Side-chain changes in a minibinder against the chemotaxis protein CheW

A lone strand glutamate, set beside a stretch of hydrophobic side chains, distinguished the site studied on the chemotaxis protein CheW from Eubacteriales. A helical minibinder of 68 residues lay across this site, presenting its first and third helices. Nothing was measured at the bench, and every structure and outcome described here was computed.

The CheW sequence was: MEFKPVVCNLDTELYGIDINCVRGIEKTQEIVRVPNTASYIKGIMNLRGDIIPVYSLRQKFGLPDIKGENAQYIIVRIGKMPLAIEVDGVGEIFDADASQVIDAPPIILSEKTKYVDKVVNANGRLILIINIDKLLDDDELYGASALIDAATK

The starting binder was: DREYFIRVVLQFLKIMIRLLPEDSKLYRKARRAYEKLKENEEDEEFFDEFQQEVFEFFKEFDEYFKEN

The two are predicted to dock like this:
């Protein structure tokens, strides 16, 4: 079974997103910040005419917000809604063999981490795989969609 | 590989510790569990004995967020 996560980092921690969910990777972008948005939605970007909500993965994992200009953005689609996932950096696409992929151990299952459902052992490197379809809660999905509607007129 | 499994548990503990209020009892309990397991990361026999504490922590973590 073929599995090719796009590997990204938050500080020294590695995360992966199934390449089949990735629509593009963007570097430094101007973010229109929107205060009082749902949870970890920072605002929006205008990517070649498309309004895309920006989601902070650092804040989702309890890390301080990125203050520098070196953030990168993994563009995904949740249903019909585009989303830019803000990370510290995007590295390789890892070609994972089935023996390197395991389900998240049941002992650690939690409502706050259920969107990490697989782990990859990449030659001793631990990569936590994010299930994009479970990443945003209902309030966040509504908030992101509302931002797009407001900005599109 | 149990050593790999232990490292997965440590990473999830680290994430969960960051999500708890620093002044909560559960935060302090989680930090101690993380530190003990980290110090014995390569000791599989220690992990077998410590698993019940880890299981109880994640159970308490879920209950905390049901109440808050």
């Amino acid at each position: 079974m073929e599995f090719k996560p796009v590997v990204c980092n938050l500080d020294t921690e590695l995360y992966g997103i199934d390449i089949n969910c990735v629509r593009g990777i963007e570097k430094t972008q101007e973010i229109v910040r929107v205060p009082n948005t749902a949870s970890y939605i920072k605002g929006i970007m205008n990517l070649r005419g498309d309004i895309i909500p920006v989601y902070s993965l650092r804040q989702k994992f309890g890390l301080p917000d990125i203050k520098g200009e070196n953030a990168q953005y993994i563009i995904v689609r949740i249903g019909k809604m585009p989303l830019a996932i803000e990370v510290d950096g995007v590295g390789e696409i890892f070609d994972a063999d089935a023996s390197q992929v395991i389900d998240a151990p049941p002992i650690i299952l939690s409502e706050k981490t259920k969107y990490v459902d697989k782990v990859v052992n990449a030659n001793g490197r631990l990569i936590l795989i994010i299930n994009i379809d479970k990443l945003l809660d209902d309030d966040e999905l509504y908030g992101a969609s509302a931002l797009i509607d407001a900005a599109t007129k | 590989d149990r050593e790999y499994f232990i490292r997965v548990v440590l990473q999830f503990l680290k994430i969960m510790i960051r999500l708890l209020p620093e002044d909560s009892k559960l935060y302090r309990k989680a930090r101690r569990a993380y530190e003990k397991l980290k110090e014995n990361e390569e000791d599989e026999e220690f992990f077998d004995e410590f698993q019940q504490e880890v299981f109880e922590f994640f159970k308490e973590f879920d209950e905390y967020f049901k109440e808050n």

Each mutant was compared with the parent sequence, meaning the best design up to that point. Changed residues always belong to the binder, and the residues they touch belong to CheW.

1. Valine 8 was changed to alanine and lysine 14 to aspartate. In helix 1, Val8 had rested on Pro105, Val119 and Leu126, while Lys14 formed a salt bridge with Glu13. The predicted effect was a large fall in affinity. No reliable pose emerged, but alanine plausibly underfilled a hydrophobic patch, and aspartate would repel Glu13.

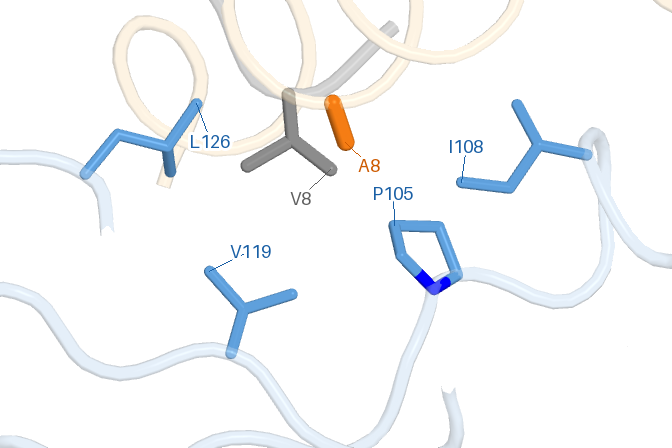
Valine 8 to alanine, laid onto the parent pose near CheW Pro105, Val119 and Leu126, with the old side chain gray, the new one orange and target residues blue. These views use one predicted model apiece and draw its polar contacts as dashes; the text counts only contacts that most of the models share.

2. Valine 8 became tyrosine, valine 9 tryptophan and valine 54 methionine. Val8 had occupied the same patch, Val9 grazed Ile107 and Ile108, and Val54 in helix 3 lay against Ile107. For this binder, the changes were predicted to hinder binding severely. The complex could not be modelled with confidence, perhaps because three larger side chains crowded the interface.

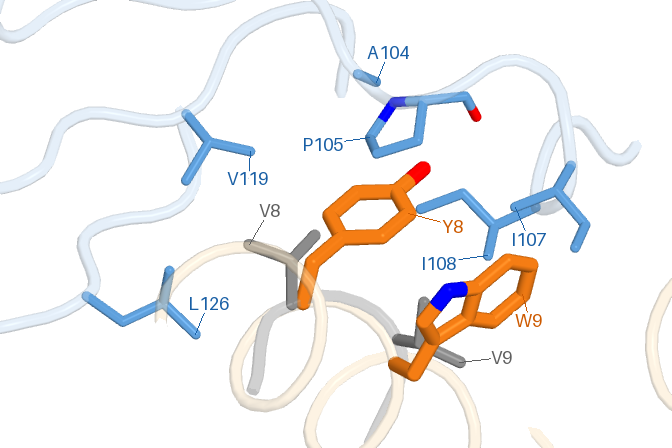
Valine 8 to tyrosine and valine 9 to tryptophan, laid onto the parent pose near CheW Pro105, Ile107 and Ile108.

3. Valine 8 to alanine was combined with isoleucine 15 to leucine and phenylalanine 65 to tryptophan. Besides the Val8 contacts, this involved Ile15 against CheW Phe61 and Phe65 against Lys112. The combination likely disfavored complex formation in the model, and its placement was uncertain. The recurrence of Ala8 suggested, without proving, that alanine was too small.

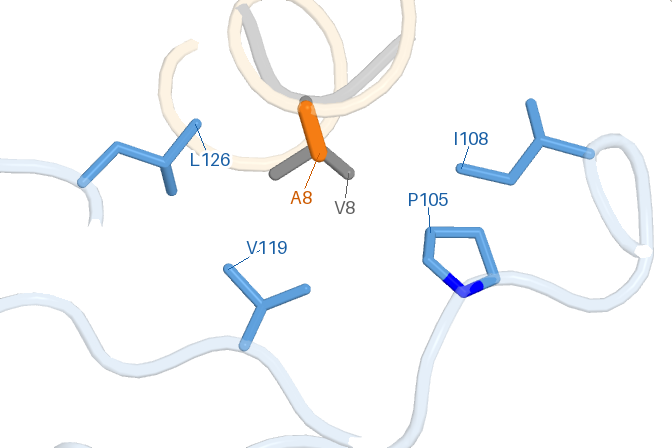
Valine 8 to alanine beside CheW Pro105, Ile108, Val119 and Leu126.

4. Valine 8, on its hydrophobic patch, became threonine, and arginine 18 became histidine. Arg18 had paired with Glu13, hydrogen-bonded to the backbone of CheW Phe61 and leaned on Gly62 and Leu63. Predicted affinity dropped sharply, leaving no dependable pose. Threonine may have buried a hydroxyl among nonpolar groups, while histidine lacks arginine's reach and steady charge.

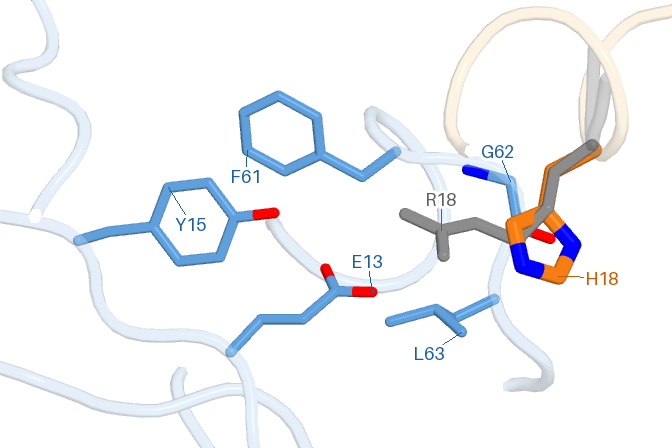
Arginine 18 to histidine, laid onto the parent pose near CheW Glu13, Phe61, Gly62 and Leu63.

5. Tyrosine 4 was changed to isoleucine and leucine 19 to phenylalanine. Tyr4 had covered Ile102, Val119, Asn121 and Leu126 and hydrogen-bonded to the Asn121 backbone, whereas Leu19 rested on Gly62. The pair was predicted to help binding and became the parent sequence. Ile4 retained only Asn121, but Phe19 spanned CheW Phe61, Gly62 and Lys112, and binder Phe12 gained Leu109. Broader packing by the new ring may have outweighed the losses.

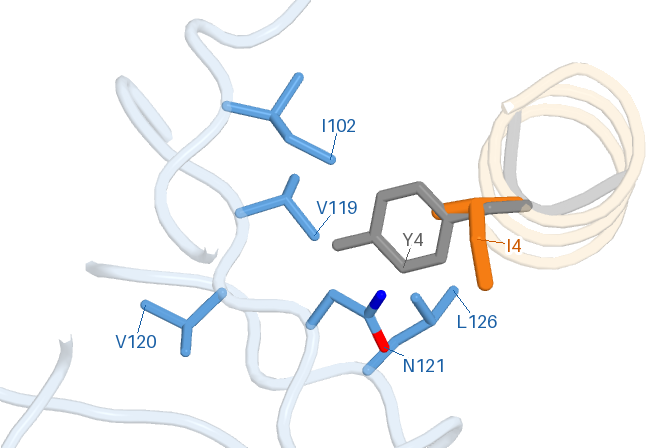
Tyrosine 4 to isoleucine beside CheW Ile102, Val119, Asn121 and Leu126.

6. Phenylalanine 5 became tyrosine, phenylalanine 12 methionine and arginine 18 lysine. Phe5 had touched Pro105, Phe12 sat among Ile108, Leu109, Thr113, Val116 and Leu128, and Arg18 bridged Glu13 and the CheW Phe61 backbone. According to the prediction, complex formation was strongly disfavored, and no trustworthy pose resulted. Hydrophobicity and charge were largely conserved, so the shapes of the ring and guanidinium group may have mattered.

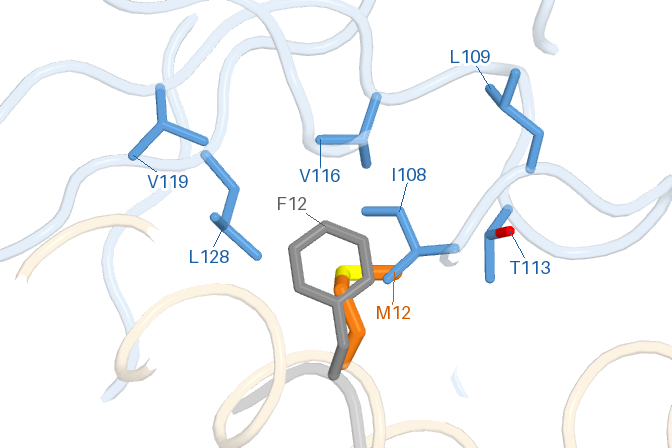
Phenylalanine 12 to methionine among CheW Ile108, Leu109, Thr113, Val116 and Leu128.

7. Phenylalanines 12 and 65 became tyrosines, and phenylalanine 19 became methionine. Phe12 had filled its pocket, Phe65 touched Lys112, and Phe19 spanned CheW Phe61, Gly62 and Lys112. The result was lower computed affinity. Tyr12 hydrogen-bonded to the Val116 backbone but lost Leu128, while Met19 and Tyr65 touched only Lys112. Binder Gln11 also lost its hydrogen bond to Glu13. The new bond apparently failed to repay these losses.

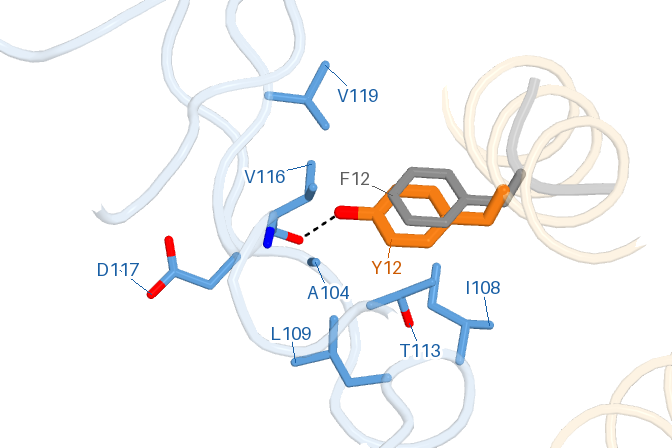
Phenylalanine 12 to tyrosine near CheW Ile108, Leu109, Thr113 and Val116.

8. Glutamine 11 was changed to phenylalanine and phenylalanine 58 to tyrosine. Gln11 had hydrogen-bonded to Glu13 and touched Leu128, and Phe58 lay on Ile108. For this binder, the pair was expected to hinder binding. Tyr58 kept its contact, and Phe11 met Glu13, Tyr15, Leu126 and Leu128. The ring could not hydrogen-bond to the carboxylate, however, and may have displaced binder Val8, which lost Leu126.

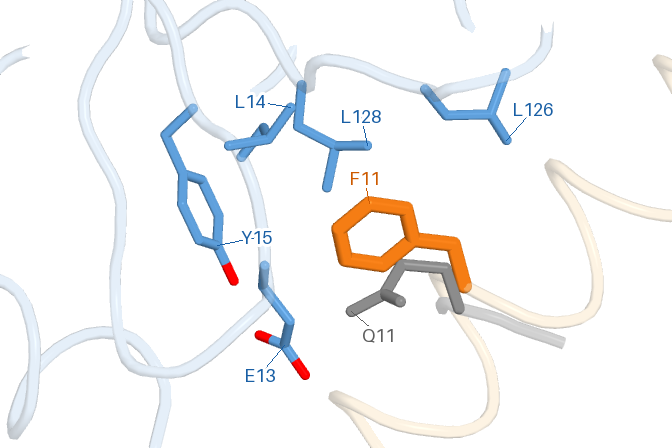
Glutamine 11 to phenylalanine beside CheW Glu13, Tyr15, Leu126 and Leu128.

9. Methionine 16 became aspartate and phenylalanine 19 leucine. Met16 had lain against Lys112 and Thr113, and Phe19 against CheW Phe61, Gly62 and Lys112. The changes likely left modelled complex formation about the same, and the parent sequence was retained. Both new residues only brushed CheW, while binder Phe61 gained Ser110 and Lys112, possibly in compensation. The ring at position 19 thus appeared dispensable in this combination.

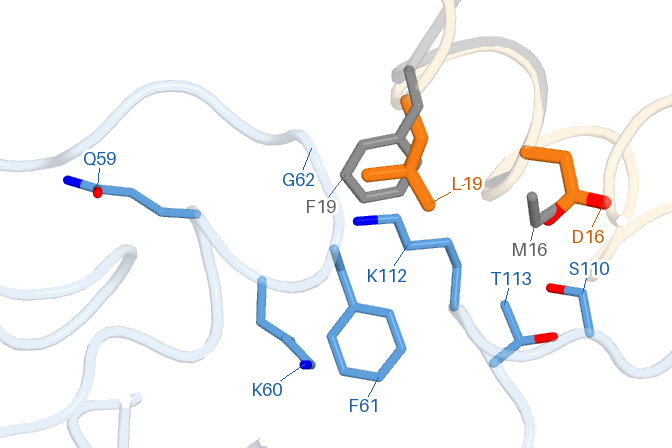
Phenylalanine 19 to leucine and methionine 16 to aspartate near CheW Phe61, Gly62, Lys112 and Thr113.

10. Glutamine 11 became histidine, phenylalanine 12 leucine and phenylalanine 65 aspartate. These residues had engaged Glu13 and Leu128, the pocket around Val116, and Lys112, respectively. Predicted affinity fell. His11 hydrogen-bonded to Tyr15 instead of Glu13, and Asp65 formed a salt bridge with Lys112, but Leu12 touched only Thr113. An exposed ion pair was probably poor compensation for an underfilled pocket.

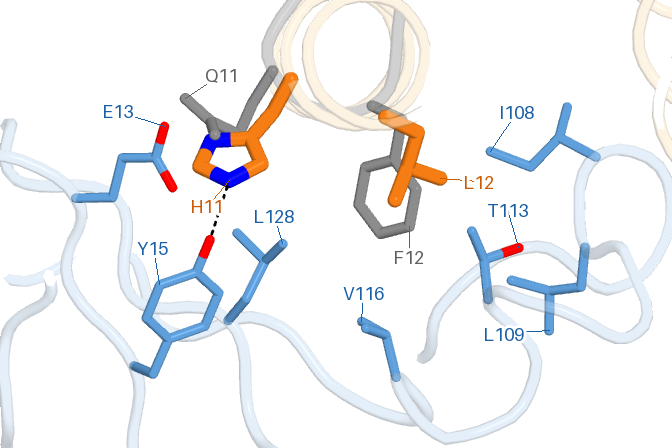
Phenylalanine 12 to leucine and glutamine 11 to histidine near CheW Glu13, Tyr15, Thr113 and Val116.

11. Valine 8 was changed to isoleucine, glutamate 22 to lysine and phenylalanine 65 to serine. Val8 had touched Val119 and Leu126, Phe65 touched Lys112, and Glu22, in a loop, had no lasting partner. The set was predicted to help binding and was carried forward. Ile8 additionally reached Ile102, Ser65 stayed against Lys112, and Lys22 remained free. Isoleucine may have filled the patch better while preserving valine's branching, although its contribution was not isolated.

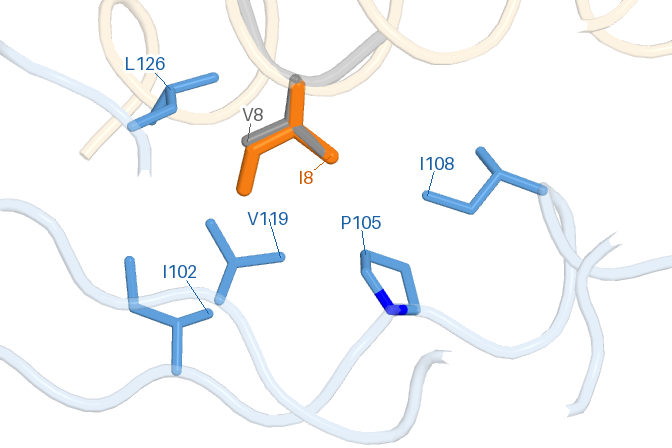
Valine 8 to isoleucine beside CheW Ile102, Val119 and Leu126.

12. Phenylalanine 12, in its pocket, became aspartate, and phenylalanine 58, on Ile108, became leucine. In the model, these changes strongly disfavored complex formation. Asp12 hydrogen-bonded to Ser110 and Thr113 but abandoned Ile108, Leu109, Val116 and Leu128, while Leu58 touched Ile108 and Ser110. A short, charged side chain presumably could not replace the ring's nonpolar surface.

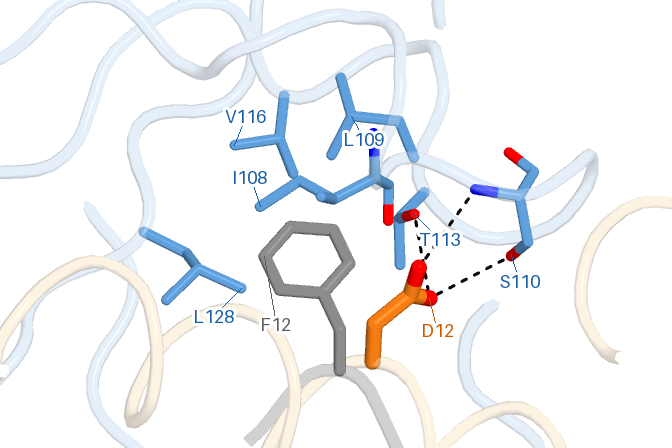
Phenylalanine 12 to aspartate near CheW Ile108, Ser110, Thr113 and Val116.

13. Phenylalanine 5 became tryptophan, and phenylalanine 12 and arginine 18 both became glutamate. The old residues had engaged Pro105, the pocket, and Glu13 with the CheW Phe61 backbone, respectively. Computed affinity fell steeply, and no convincing pose was found. Plausibly, one new carboxylate faced a hydrophobic pocket and the other a like charge.

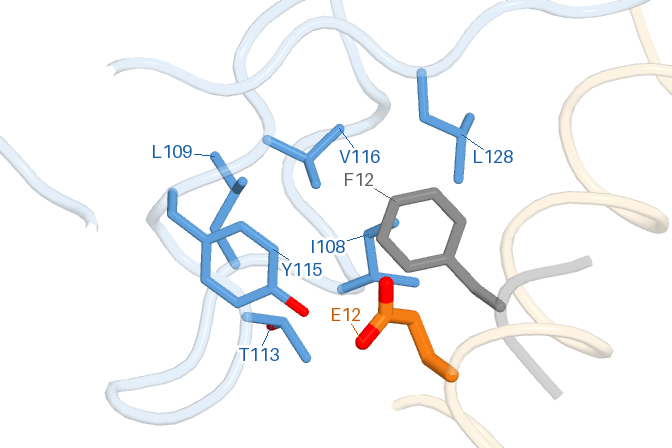
Phenylalanine 12 to glutamate among CheW Ile108, Leu109, Val116 and Leu128.

14. Arginine 7 was changed to leucine and methionine 16 to aspartate. Arg7 had hydrogen-bonded to the Gly124 backbone and lain on Leu126, while Met16 now only skimmed Ile108 and Ser110. The pair was expected to help binding and entered the parent sequence. Leu7 kept Leu126, Asp16 stayed peripheral, and the backbone of binder Asn68 gained a hydrogen bond to Lys112. Leucine may have suited its nonpolar neighbor better, but the contacts offered no clear explanation.

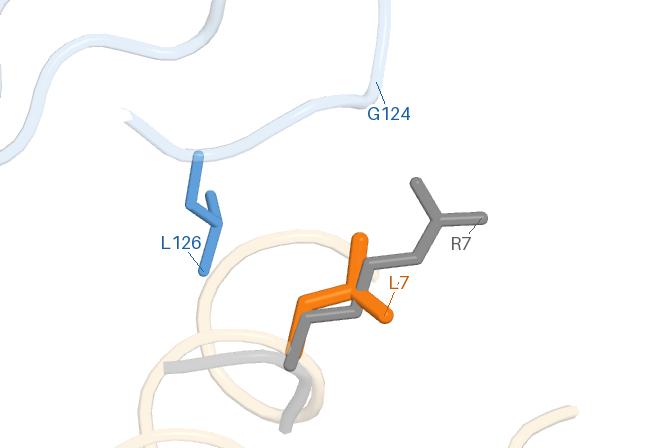
Arginine 7 to leucine beside CheW Gly124 and Leu126.

15. Isoleucine 15 became leucine and arginine 18 glutamine. Ile15 had rested on CheW Phe61, and Arg18 linked that residue's backbone to Glu13. The changes likely disfavored the predicted complex. Leu15 added Thr113 and Gln18 kept the backbone hydrogen bond, but the salt bridge vanished, and binder Leu7 and Ile8 lost Leu126. The missing charge may have loosened helix 1.

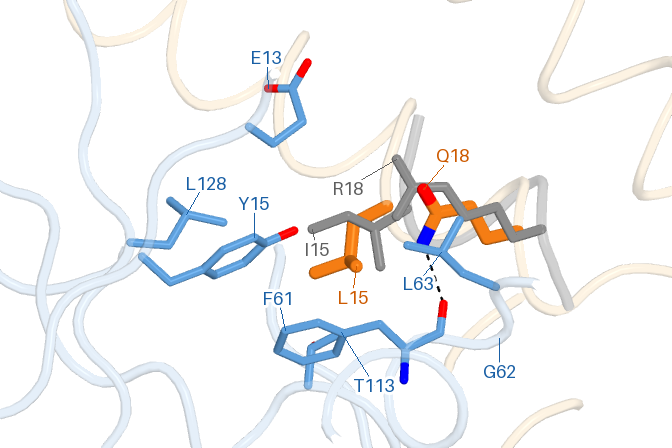
Arginine 18 to glutamine and isoleucine 15 to leucine near CheW Glu13, Phe61, Leu63 and Thr113.

16. Isoleucine 8 became methionine and phenylalanine 19 glutamate. Ile8 had touched Ile102, Val119 and Leu126, and Phe19 covered CheW Phe61, Gly62 and Lys112. Predicted affinity declined. Met8 exchanged Ile102 for Pro105, and Glu19 kept only Lys112, without a salt bridge. Either methionine's flexibility or the loss of nonpolar cover at position 19 could have been responsible.

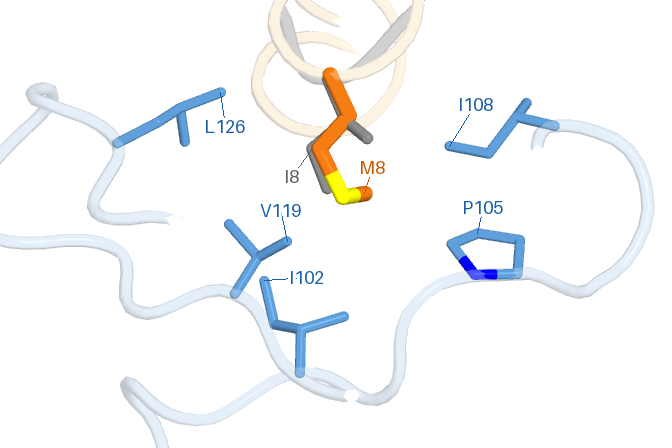
Isoleucine 8 to methionine beside CheW Ile102, Pro105, Val119 and Leu126.

17. Isoleucine 4, against Asn121, and lysine 66, against Glu111, both became tyrosine. For this binder, the pair was predicted to hinder binding greatly, and the pose was unresolved. The starting design had accommodated Tyr4, so the cause may have been crowding by the newer Ile8 or the loss of a positive charge beside Glu111.

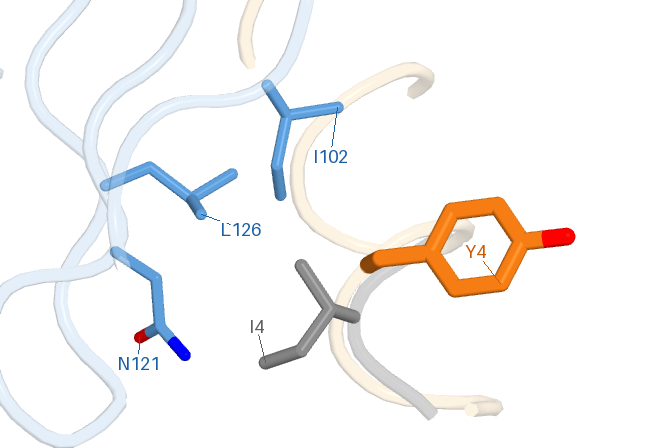
Isoleucine 4 to tyrosine, laid onto the parent pose near CheW Ile102, Asn121 and Leu126.

The best design overall was mutant 14, which carried Ile4, Leu7, Ile8, Asp16, Phe19, Lys22 and Ser65. Its interface was modelled with confidence, and its predicted binding was far better than that of the starting design.

Its sequence was: DREIFILIVLQFLKIDIRFLPKDSKLYRKARRAYEKLKENEEDEEFFDEFQQEVFEFFKEFDEYSKEN

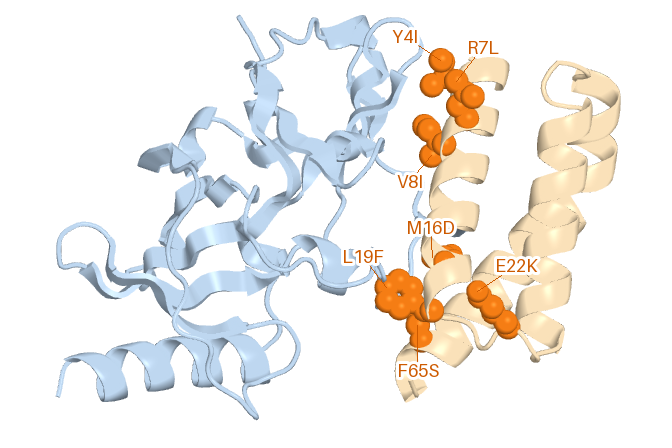
The final complex, with CheW pale blue, the binder pale orange and side chains that differ from the start shown as orange spheres.

Because the changes came in groups, preferences at single positions remained inferences. The predictions favored an interface carried by helix 1, with phenylalanine at position 12 in the pocket formed by CheW Ile108, Leu109, Val116 and Leu128, and a branched aliphatic residue, preferably isoleucine, at position 8 over Val119 and Leu126. Around CheW Glu13, they favored binder Arg18, Lys14 and Gln11, which supplied positive charge and hydrogen bonds.

At the margins, the predictions favored aliphatic residues at binder positions 4, 7 and 15 and phenylalanine or leucine at 19, while tolerating aspartate at 16 and serine at 65. Helix 3 contributed Phe55 and Phe58 against CheW Ile107 and Ile108, and Lys66 beside Glu111. They disfavored tiny, polar or aromatic residues at position 8, every tested replacement of Phe12 or Arg18, acidic groups facing Glu13, and polar contacts gained at the expense of hydrophobic packing in the central pocket.